# Designing a minibinder against an alphaproteobacterial PAS domain protein

A phenylalanine on one of the target's helices stood out at this site, with side chains from several parts of the starting binder gathered around it. The target was a PAS domain-containing protein from Alphaproteobacteria, and the binder was a 68-residue miniprotein. All structures and outcomes here were computed, and none was tested experimentally.

Target sequence: MTVPLSDNCRWNAVIGADTALTNKQAGRILAYWNDLRGDRMAPPRSEVDPLDLFDFLPHLAMIKTADRGGDFQFSLIGTGLSKIYGLVTRQMVSQVDCWEPTREALEEGLRLCAAAKAPVHGEWGRMKTLKNVDVDIEVVLLPISEDGAEVSRILGFHIMEI

Starting binder: MFSFEGLSEETQKKIIEVHDFIKKNPKEFIKLVLGGDGEDESEDDKEFRVKFIIYDKISIILKKLMKN

The predicted pose of the binder on its target:
Amino acid sequence: MTVPLSDNCRWNAVIGADTALTNKQAGRILAYWNDLRGDRMAPPRSEVDPLDLFDFLPHLAMIKTADRGGDFQFSLIGTGLSKIYGLVTRQMVSQVDCWEPTREALEEGLRLCAAAKAPVHGEWGRMKTLKNVDVDIEVVLLPISEDGAEVSRILGFHIMEI
Amino acid sequence: MFSFEGLSEETQKKIIEVHDFIKKNPKEFIKLVLGGDGEDESEDDKEFRVKFIIYDKISIILKKLMKN
Repeated sequence: MTVPLSDNCRWNAVIGADTALTNKQAGRILAYWNDLRGDRMAPPRSEVDPLDLFDFLPHLAMIKTADRGGDFQFSLIGTGLSKIYGLVTRQMVSQVDCWEPTREALEEGLRLCAAAKAPVHGEWGRMKTLKNVDVDIEVVLLPISEDGAEVSRILGFHIMEI
Repeated sequence: MFSFEGLSEETQKKIIEVHDFIKKNPKEFIKLVLGGDGEDESEDDKEFRVKFIIYDKISIILKKLMKN
């Protein structure tokens, strides 16, 4: 039985850019994103450098907005996330064949991030990997914008122990 | 900016050298890693994807080696 997000151990929340996150890596990637964007709503993808994110990459995804923010497409997915989502490069998030509550939590977080044009912090308790192993997932979703007005991509950093 | 806990300064510099080499030779690495994939992407986006793919794999390998 799936526990509703609004009722229990699963939620996404819009956070302020200067929010103090307890997890050290979550705080570090939020600070990196803030540093790049300065006073803009979000940095463009061209300013993001994979070398700066070297130790985040295995649990990092870059996701493009699609359908005017109604759907999303995996552009890149770190090797550590394939246990959750599979090999999903260029797949639409709505079409990913993974555990449905995890896909739904990601979809909600992405929609919230794109609509709010702000970072999203998520805690997704009691999810399952593709091999049906229990995992608690914390996520930080960070908007990327090419035109400074609309969110064109989202960086999704996942914190989990598998 | 670039940091990887437990990695020697010399190894960090070598990773930076790989980064710079990819930037100097983007078409060769793009073709090698992506093949013909990404015809609808800018060269900058392809270079980003190539670096992501390569560094993700290196990061995983280094973490495994450092635990041993």

That phenylalanine, the target's Phe54, belonged to a nonpolar surface running past Leu51, Pro50 and Leu57 to the strand residues Leu60, Met62 and Leu76. The target's Arg45, Arg90 and Arg153 added positive charge. The binder made most of its contacts through helix 3. Each step mutated the current lead, meaning the best design so far, and was compared with it.

## Step 1: Y55F

Y55F increased predicted affinity and gave a new lead. In binder helix 3, Tyr55 had rested against the target's Pro50, Leu51 and Phe54. Phenylalanine kept the Leu51 and Phe54 contacts, while binder Ile60 gained one with target Thr79. The tyrosine had made no hydrogen bond to the target, so its hydroxyl may have been a liability on this nonpolar surface.

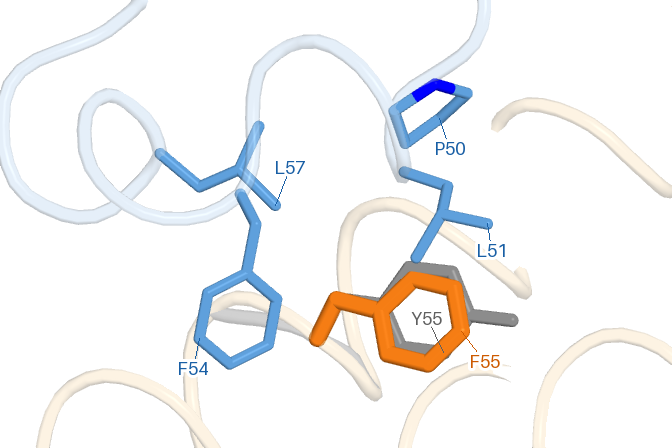
Y55F beside target Pro50, Leu51, Phe54 and Leu57, with the old side chain gray, the new one orange and target residues blue. Throughout, dashed lines are the polar contacts of just the one model drawn; a bond that most other predictions lack is treated as absent in the text.

## Step 2: F52L

With F52L, predicted affinity decreased sharply. Phe52, on binder helix 3, had touched the target's Leu57, Leu60, Leu76, Ile77 and Gly78, whereas the leucine variant could not be placed reliably. Leucine is also hydrophobic, so the ring's size and flat shape probably mattered.

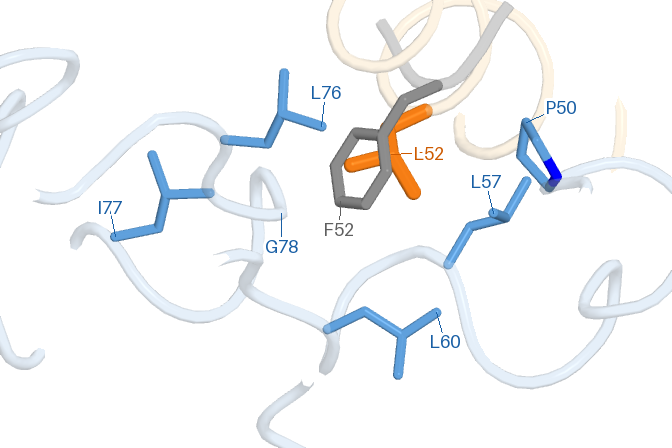
F52L among target Pro50, Leu57, Leu60, Leu76, Ile77 and Gly78.

## Step 3: E5M and F55N

E5M with F55N underperformed badly in silico, leaving the binding mode uncertain. Glu5, in the binder's N-terminal loop, had made no lasting target contact, while Phe55 had covered the target's Leu51 and Phe54. A small polar amide there was the likelier cause, although the mutations were not separated.

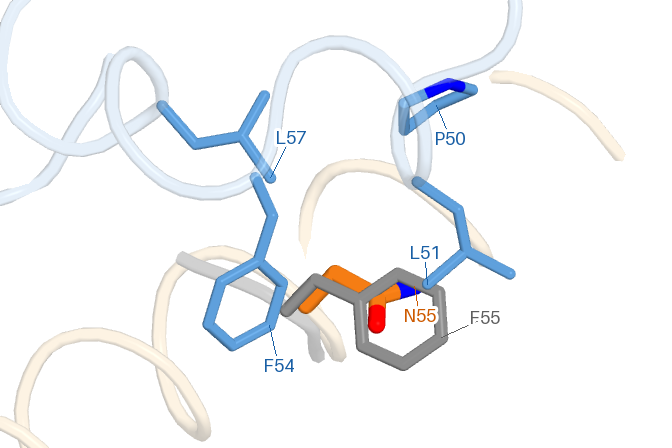
F55N near target Pro50, Leu51, Phe54 and Leu57.

## Step 4: D56L

D56L brought a large decrease in predicted affinity. Asp56 in binder helix 3 had lain against the target's Leu57, Gly78 and Thr79, hydrogen bonding to both the backbone and side chain of Thr79. Leucine is similar in size but cannot make those bonds, which may explain why no dependable complex emerged.

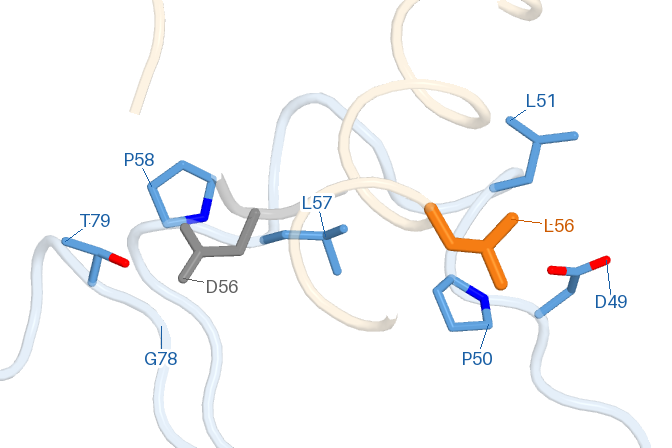
D56L overlaid on the earlier design's pose, near target Leu57, Pro58, Gly78 and Thr79.

## Step 5: F4Y and D56F

The variant carrying F4Y and D56F fell far below the current lead in silico. Binder Phe4, in the N-terminal loop, had touched target Phe54, but the new complex was too uncertain to read contacts from. Losing the hydrogen bonds from binder Asp56 to target Thr79 could account for this, leaving the effect of F4Y unknown.

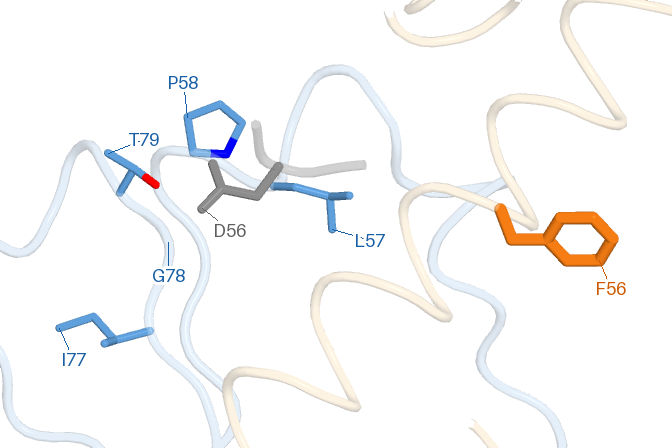
D56F overlaid on the earlier design's pose, near target Leu57, Gly78 and Thr79.

## Step 6: H19R

H19R left predicted affinity essentially unchanged and was not kept. In binder helix 1, histidine and arginine both leaned on the target's Leu51. The carbon chain of arginine could apparently stand in for the ring, and its charge found no partner on the target.

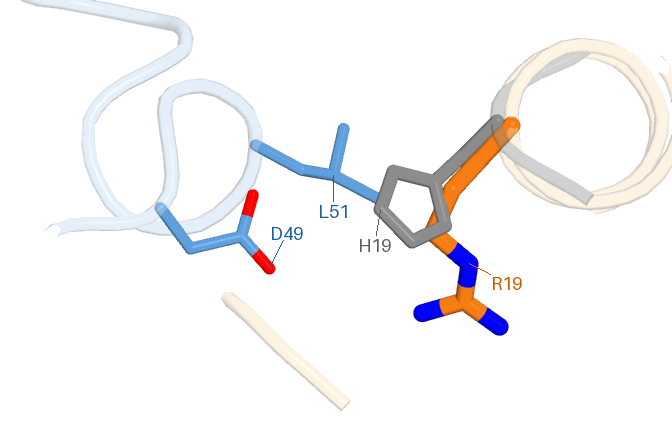
H19R beside target Asp49 and Leu51.

## Step 7: I53M and L62V

Together, I53M and L62V performed on a par with the current lead in silico and were set aside. On binder helix 3, Ile53 had met target Leu76, and Leu62 had met target Phe54. Both replacements only grazed those partners, while binder His19 gained a hydrogen bond to target Asp49. Close packing at these two positions seemed dispensable.

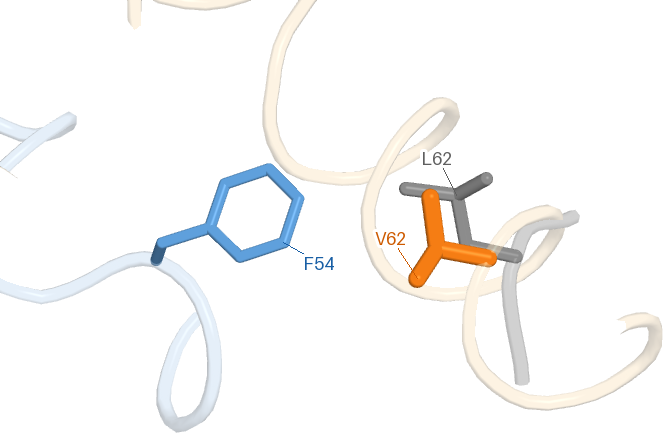
L62V next to target Phe54.

## Step 8: D56Y and K63F

Predicted affinity dropped steeply with D56Y and K63F, and no trustworthy pose was found. The pair removed the hydrogen bonds from binder Asp56 to target Thr79, and from Lys63, further along helix 3, to the backbone of target Asp55. Either loss could have contributed. Tyrosine has a hydroxyl, but probably carries it too far out to mimic aspartate.

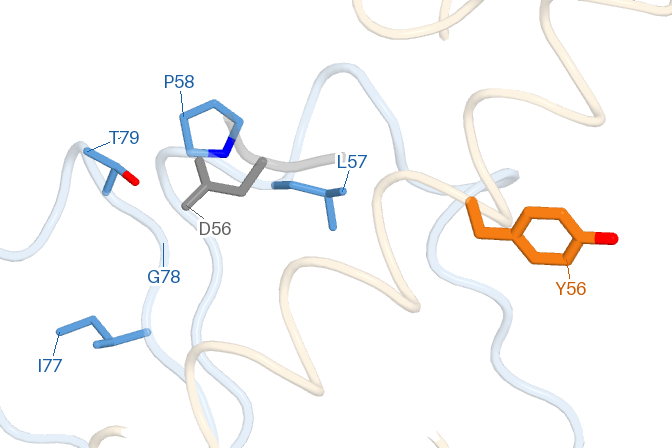
D56Y overlaid on the earlier design's pose, near target Leu57, Gly78 and Thr79.

## Step 9: F48K and I53Y

F48K plus I53Y underperformed by a wide margin in silico, with no well-defined complex. Phe48 on binder helix 3 had nestled among the target's Arg45, Val48, Pro50, Met62 and Leu76, while Ile53 had touched only Leu76. Lysine would put positive charge into a largely nonpolar pocket beside an arginine, though the bulkier tyrosine may also have hurt.

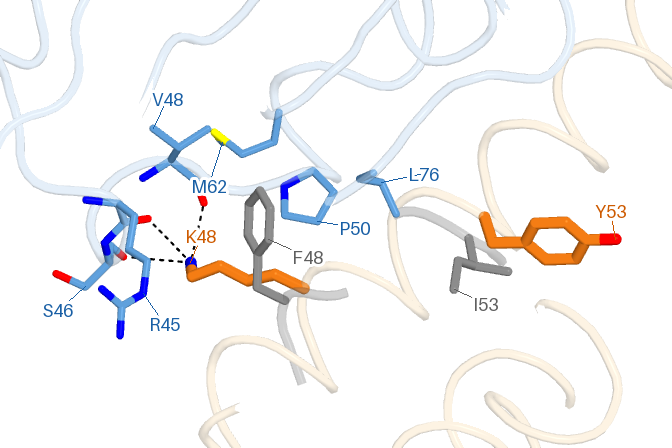
F48K and I53Y with target Arg45, Val48, Pro50, Met62 and Leu76.

## Step 10: F4M and F48E

Combining F4M and F48E decreased predicted affinity. Binder Met4 preserved the contact with target Phe54. Binder Glu48 formed a salt bridge with target Arg45 and still touched Leu76, but lost Val48, Pro50 and Met62. Binder Asp44 also lost its own bridge to Arg45, so the design seemingly gave up nonpolar packing just to exchange one ion pair for another.

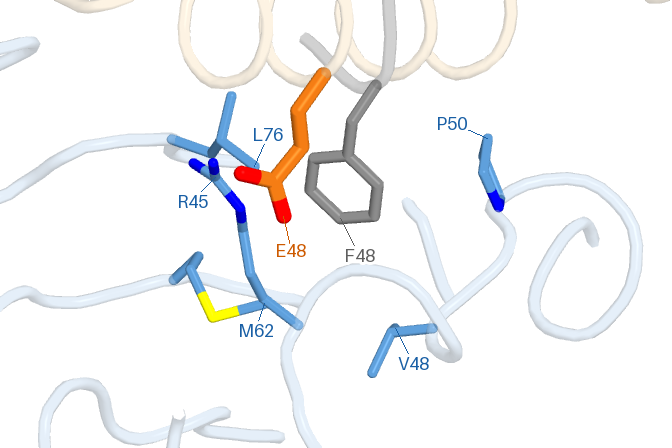
F48E among target Arg45, Val48, Pro50, Met62 and Leu76.

## Step 11: I53T and L62F

The I53T and L62F variant underperformed the current lead in silico. Binder Thr53 only brushed target Leu76, binder Phe62 scarcely reached target Phe54 despite its size, and binder Ile60 lost target Thr79. Similar loosening had been harmless in step 7, so the contacts did not fully explain the decline.

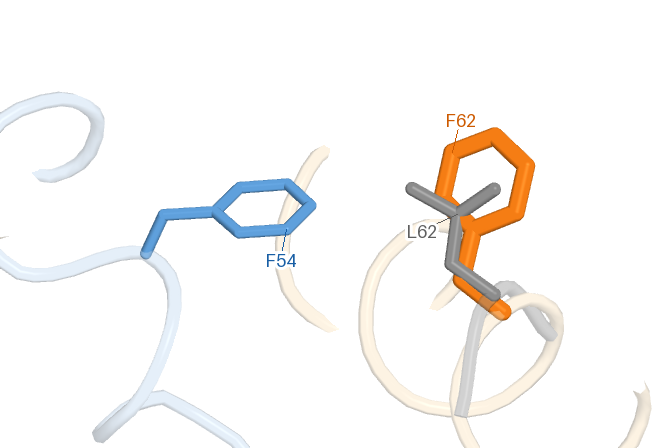
L62F next to target Phe54.

## Step 12: I54V and S59Y

Predicted affinity increased with I54V and S59Y, and both were carried forward. Binder position 54, in helix 3, had no steady target contact before or after. Binder Ser59 had touched the target's Phe54 and Pro58 and hydrogen bonded to the Phe54 backbone. Tyrosine gave up that bond but spread across Phe54, Asp55 and Pro58. Its broader coverage plausibly outweighed both this loss and that of the contact between binder Ile60 and target Thr79, though I54V may have contributed.

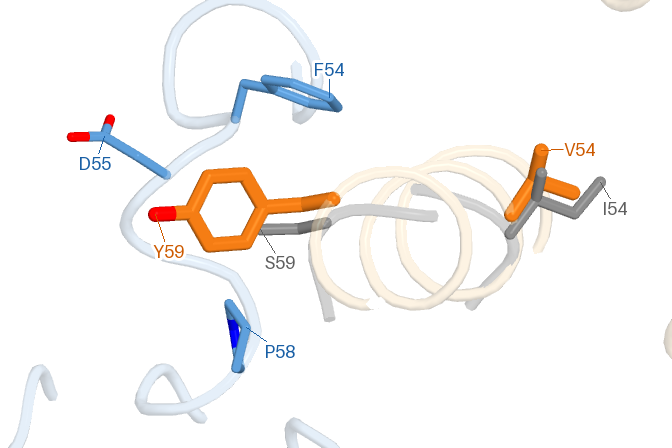
S59Y and I54V with target Phe54, Asp55 and Pro58.

## Step 13: G38F

G38F caused predicted affinity to fall substantially. Gly38, in the binder loop preceding helix 3, had hardly touched target Arg90, and phenylalanine lay against it. That added contact did not explain the outcome. Glycine permits backbone shapes that other residues disfavor, so loop strain was one possibility.

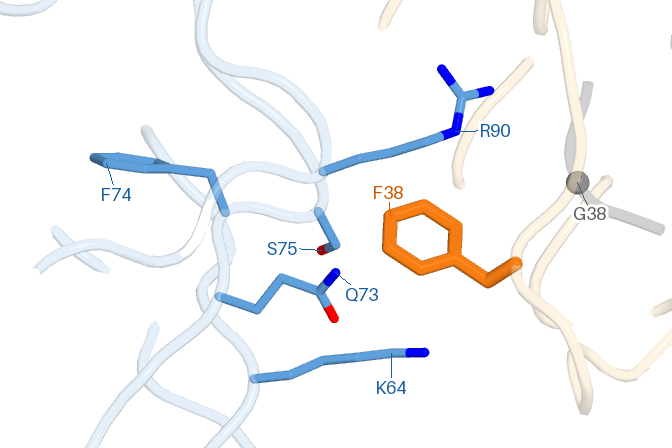
G38F near target Lys64, Gln73, Phe74, Ser75 and Arg90.

## Step 14: E41D and I58L

E41D paired with I58L underperformed in silico. The shorter acid at binder loop position 41 kept the salt bridge to target Arg90, and Leu58 in binder helix 3 still met target Phe54. Binder Arg49 gained hydrogen bonds to target Ser75, while binder Phe4 lost Phe54. These mixed changes offered no clear cause.

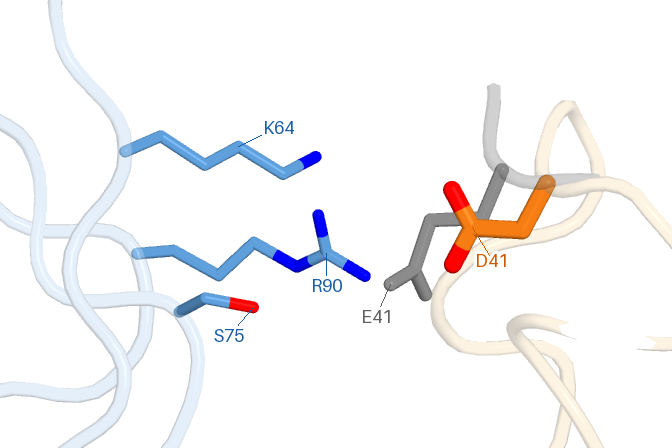
E41D near target Lys64, Ser75 and Arg90.

## Step 15: F55Y and I58L

A large decrease in predicted affinity followed F55Y with I58L. Binder Tyr55 touched the target's Pro50 as well as Leu51 and Phe54, and binder Leu58 stayed on Phe54. However, binder Phe2 lost target Phe54, and binder Phe52 lost a contact it had by then made with target Pro50. In line with step 1, the hydroxyl may have disturbed neighboring packing.

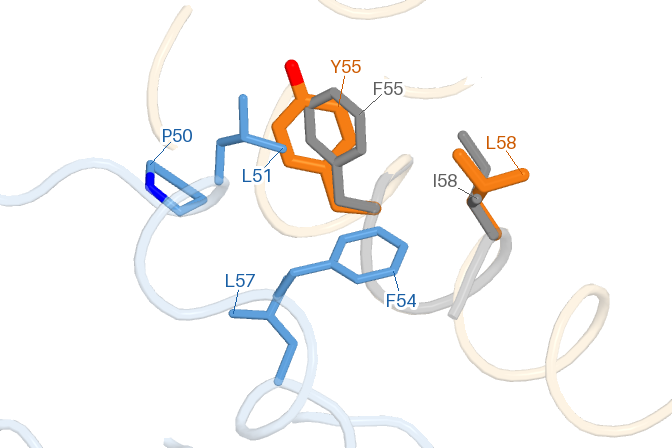
F55Y and I58L with target Pro50, Leu51, Phe54 and Leu57.

## Step 16: F48H

F48H decreased predicted affinity. Binder His48 retained the target's Arg45 and Pro50 and hydrogen bonded to the Val48 backbone, but no longer reached Met62 or Leu76. Binder Ile53 also lost target Leu76. As with glutamate, a new polar interaction apparently could not repay the lost hydrophobic contact.

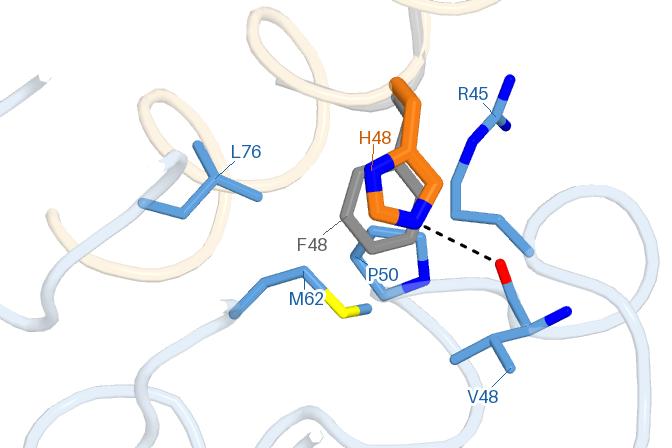
F48H among target Arg45, Val48, Pro50, Met62 and Leu76.

## Step 17: I58L

Alone, I58L made little difference to predicted affinity and was not adopted. Binder Leu58 only skimmed target Phe54, where isoleucine had sat more closely. This tolerance pointed to E41D and F55Y as the costly mutations in steps 14 and 15, either alone or in concert with I58L.

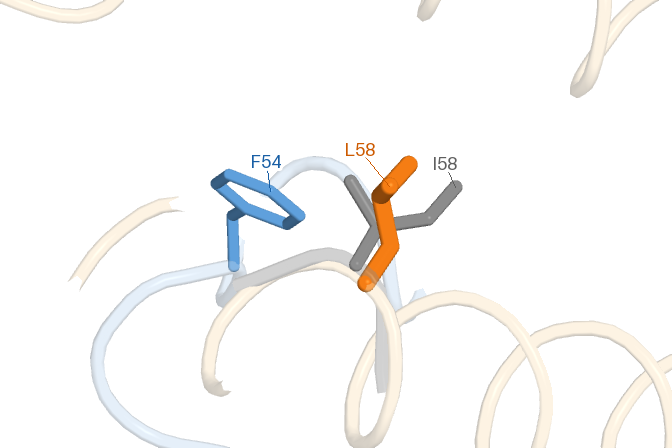
I58L next to target Phe54.

## Step 18: G36N and G38F

G36N with G38F outperformed the current lead in silico and replaced it. Binder loop position 36 made no steady target contact as either residue, but binder Phe38 now lay against both Thr89 and Arg90 of the target. Binder Glu41 gained a salt bridge to target Lys64 and binder Arg49 hydrogen bonded to target Ser75, while binder Ile53 lost target Leu76.

G38F alone had fared far worse on the same lead, so Asn36 made the difference, perhaps by reshaping the loop to accommodate the ring. G36N was never tried by itself.

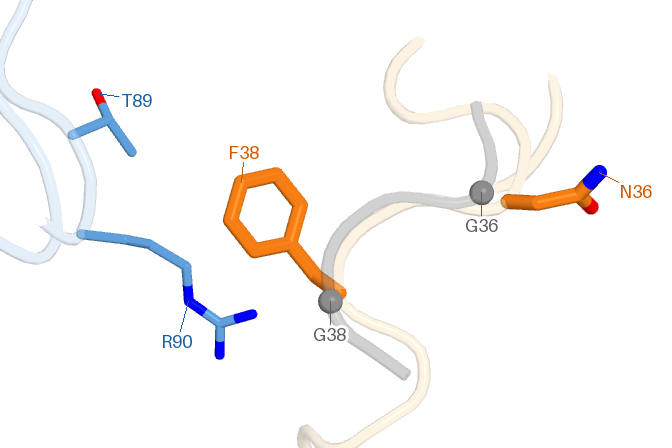
G38F and G36N with target Thr89 and Arg90.

## Step 19: D40Y

With D40Y, predicted affinity decreased greatly. Asp40 in the binder loop had formed a salt bridge with target Arg90, which tyrosine hardly reached. Binder Phe2 lost target Leu51 and binder His19 lost target Asp49. Gains elsewhere, including a bridge from binder Glu41 to target Arg153, did not compensate, suggesting that the aspartate helped position the binder.

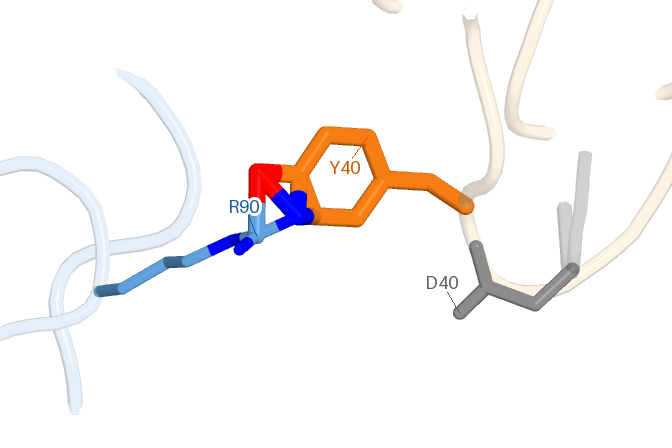
D40Y and target Arg90, with the old binder overlaid on the new pose.

## The resulting design

The best design came from step 18 and carried G36N, G38F, I54V, Y55F and S59Y. It far outperformed the starting binder in silico, and its interface was modelled with confidence.

Final binder: MFSFEGLSEETQKKIIEVHDFIKKNPKEFIKLVLGNDFEDESEDDKEFRVKFIVFDKIYIILKKLMKN

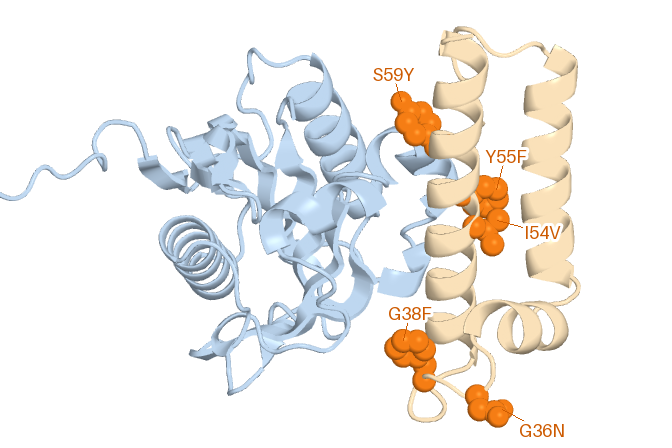
The final complex, with the target pale blue, the binder pale orange and side chains that differ from the start as orange spheres.

## What this target wants

The predictions favored a core built on binder helix 3. Phe48 filled the pocket by target Pro50, Met62 and Leu76, Phe52 covered target Leu57, Leu60 and Leu76, and Asp56 hydrogen bonded to target Thr79. Around target Phe54, they favored phenylalanine at binder position 55 and tyrosine at 59, the latter tested only alongside I54V. Binder positions 19 and 58 tolerated the substitutions tried, whereas results at 53 and 62 were mixed.

At the charged edge, the favored design paired binder Asp40 and Glu41 with target Arg90, and binder Asp44 and Asp45 with target Arg45. A ring at binder position 38 was favored only with Asn36.

The predictions argued against polar or charged residues at binder position 48, leucine at 52, a hydroxyl or amide at 55, and hydrophobic or aromatic replacements for Asp56. They also disfavored trading binder Asp40 for tyrosine and, less certainly, shortening Glu41.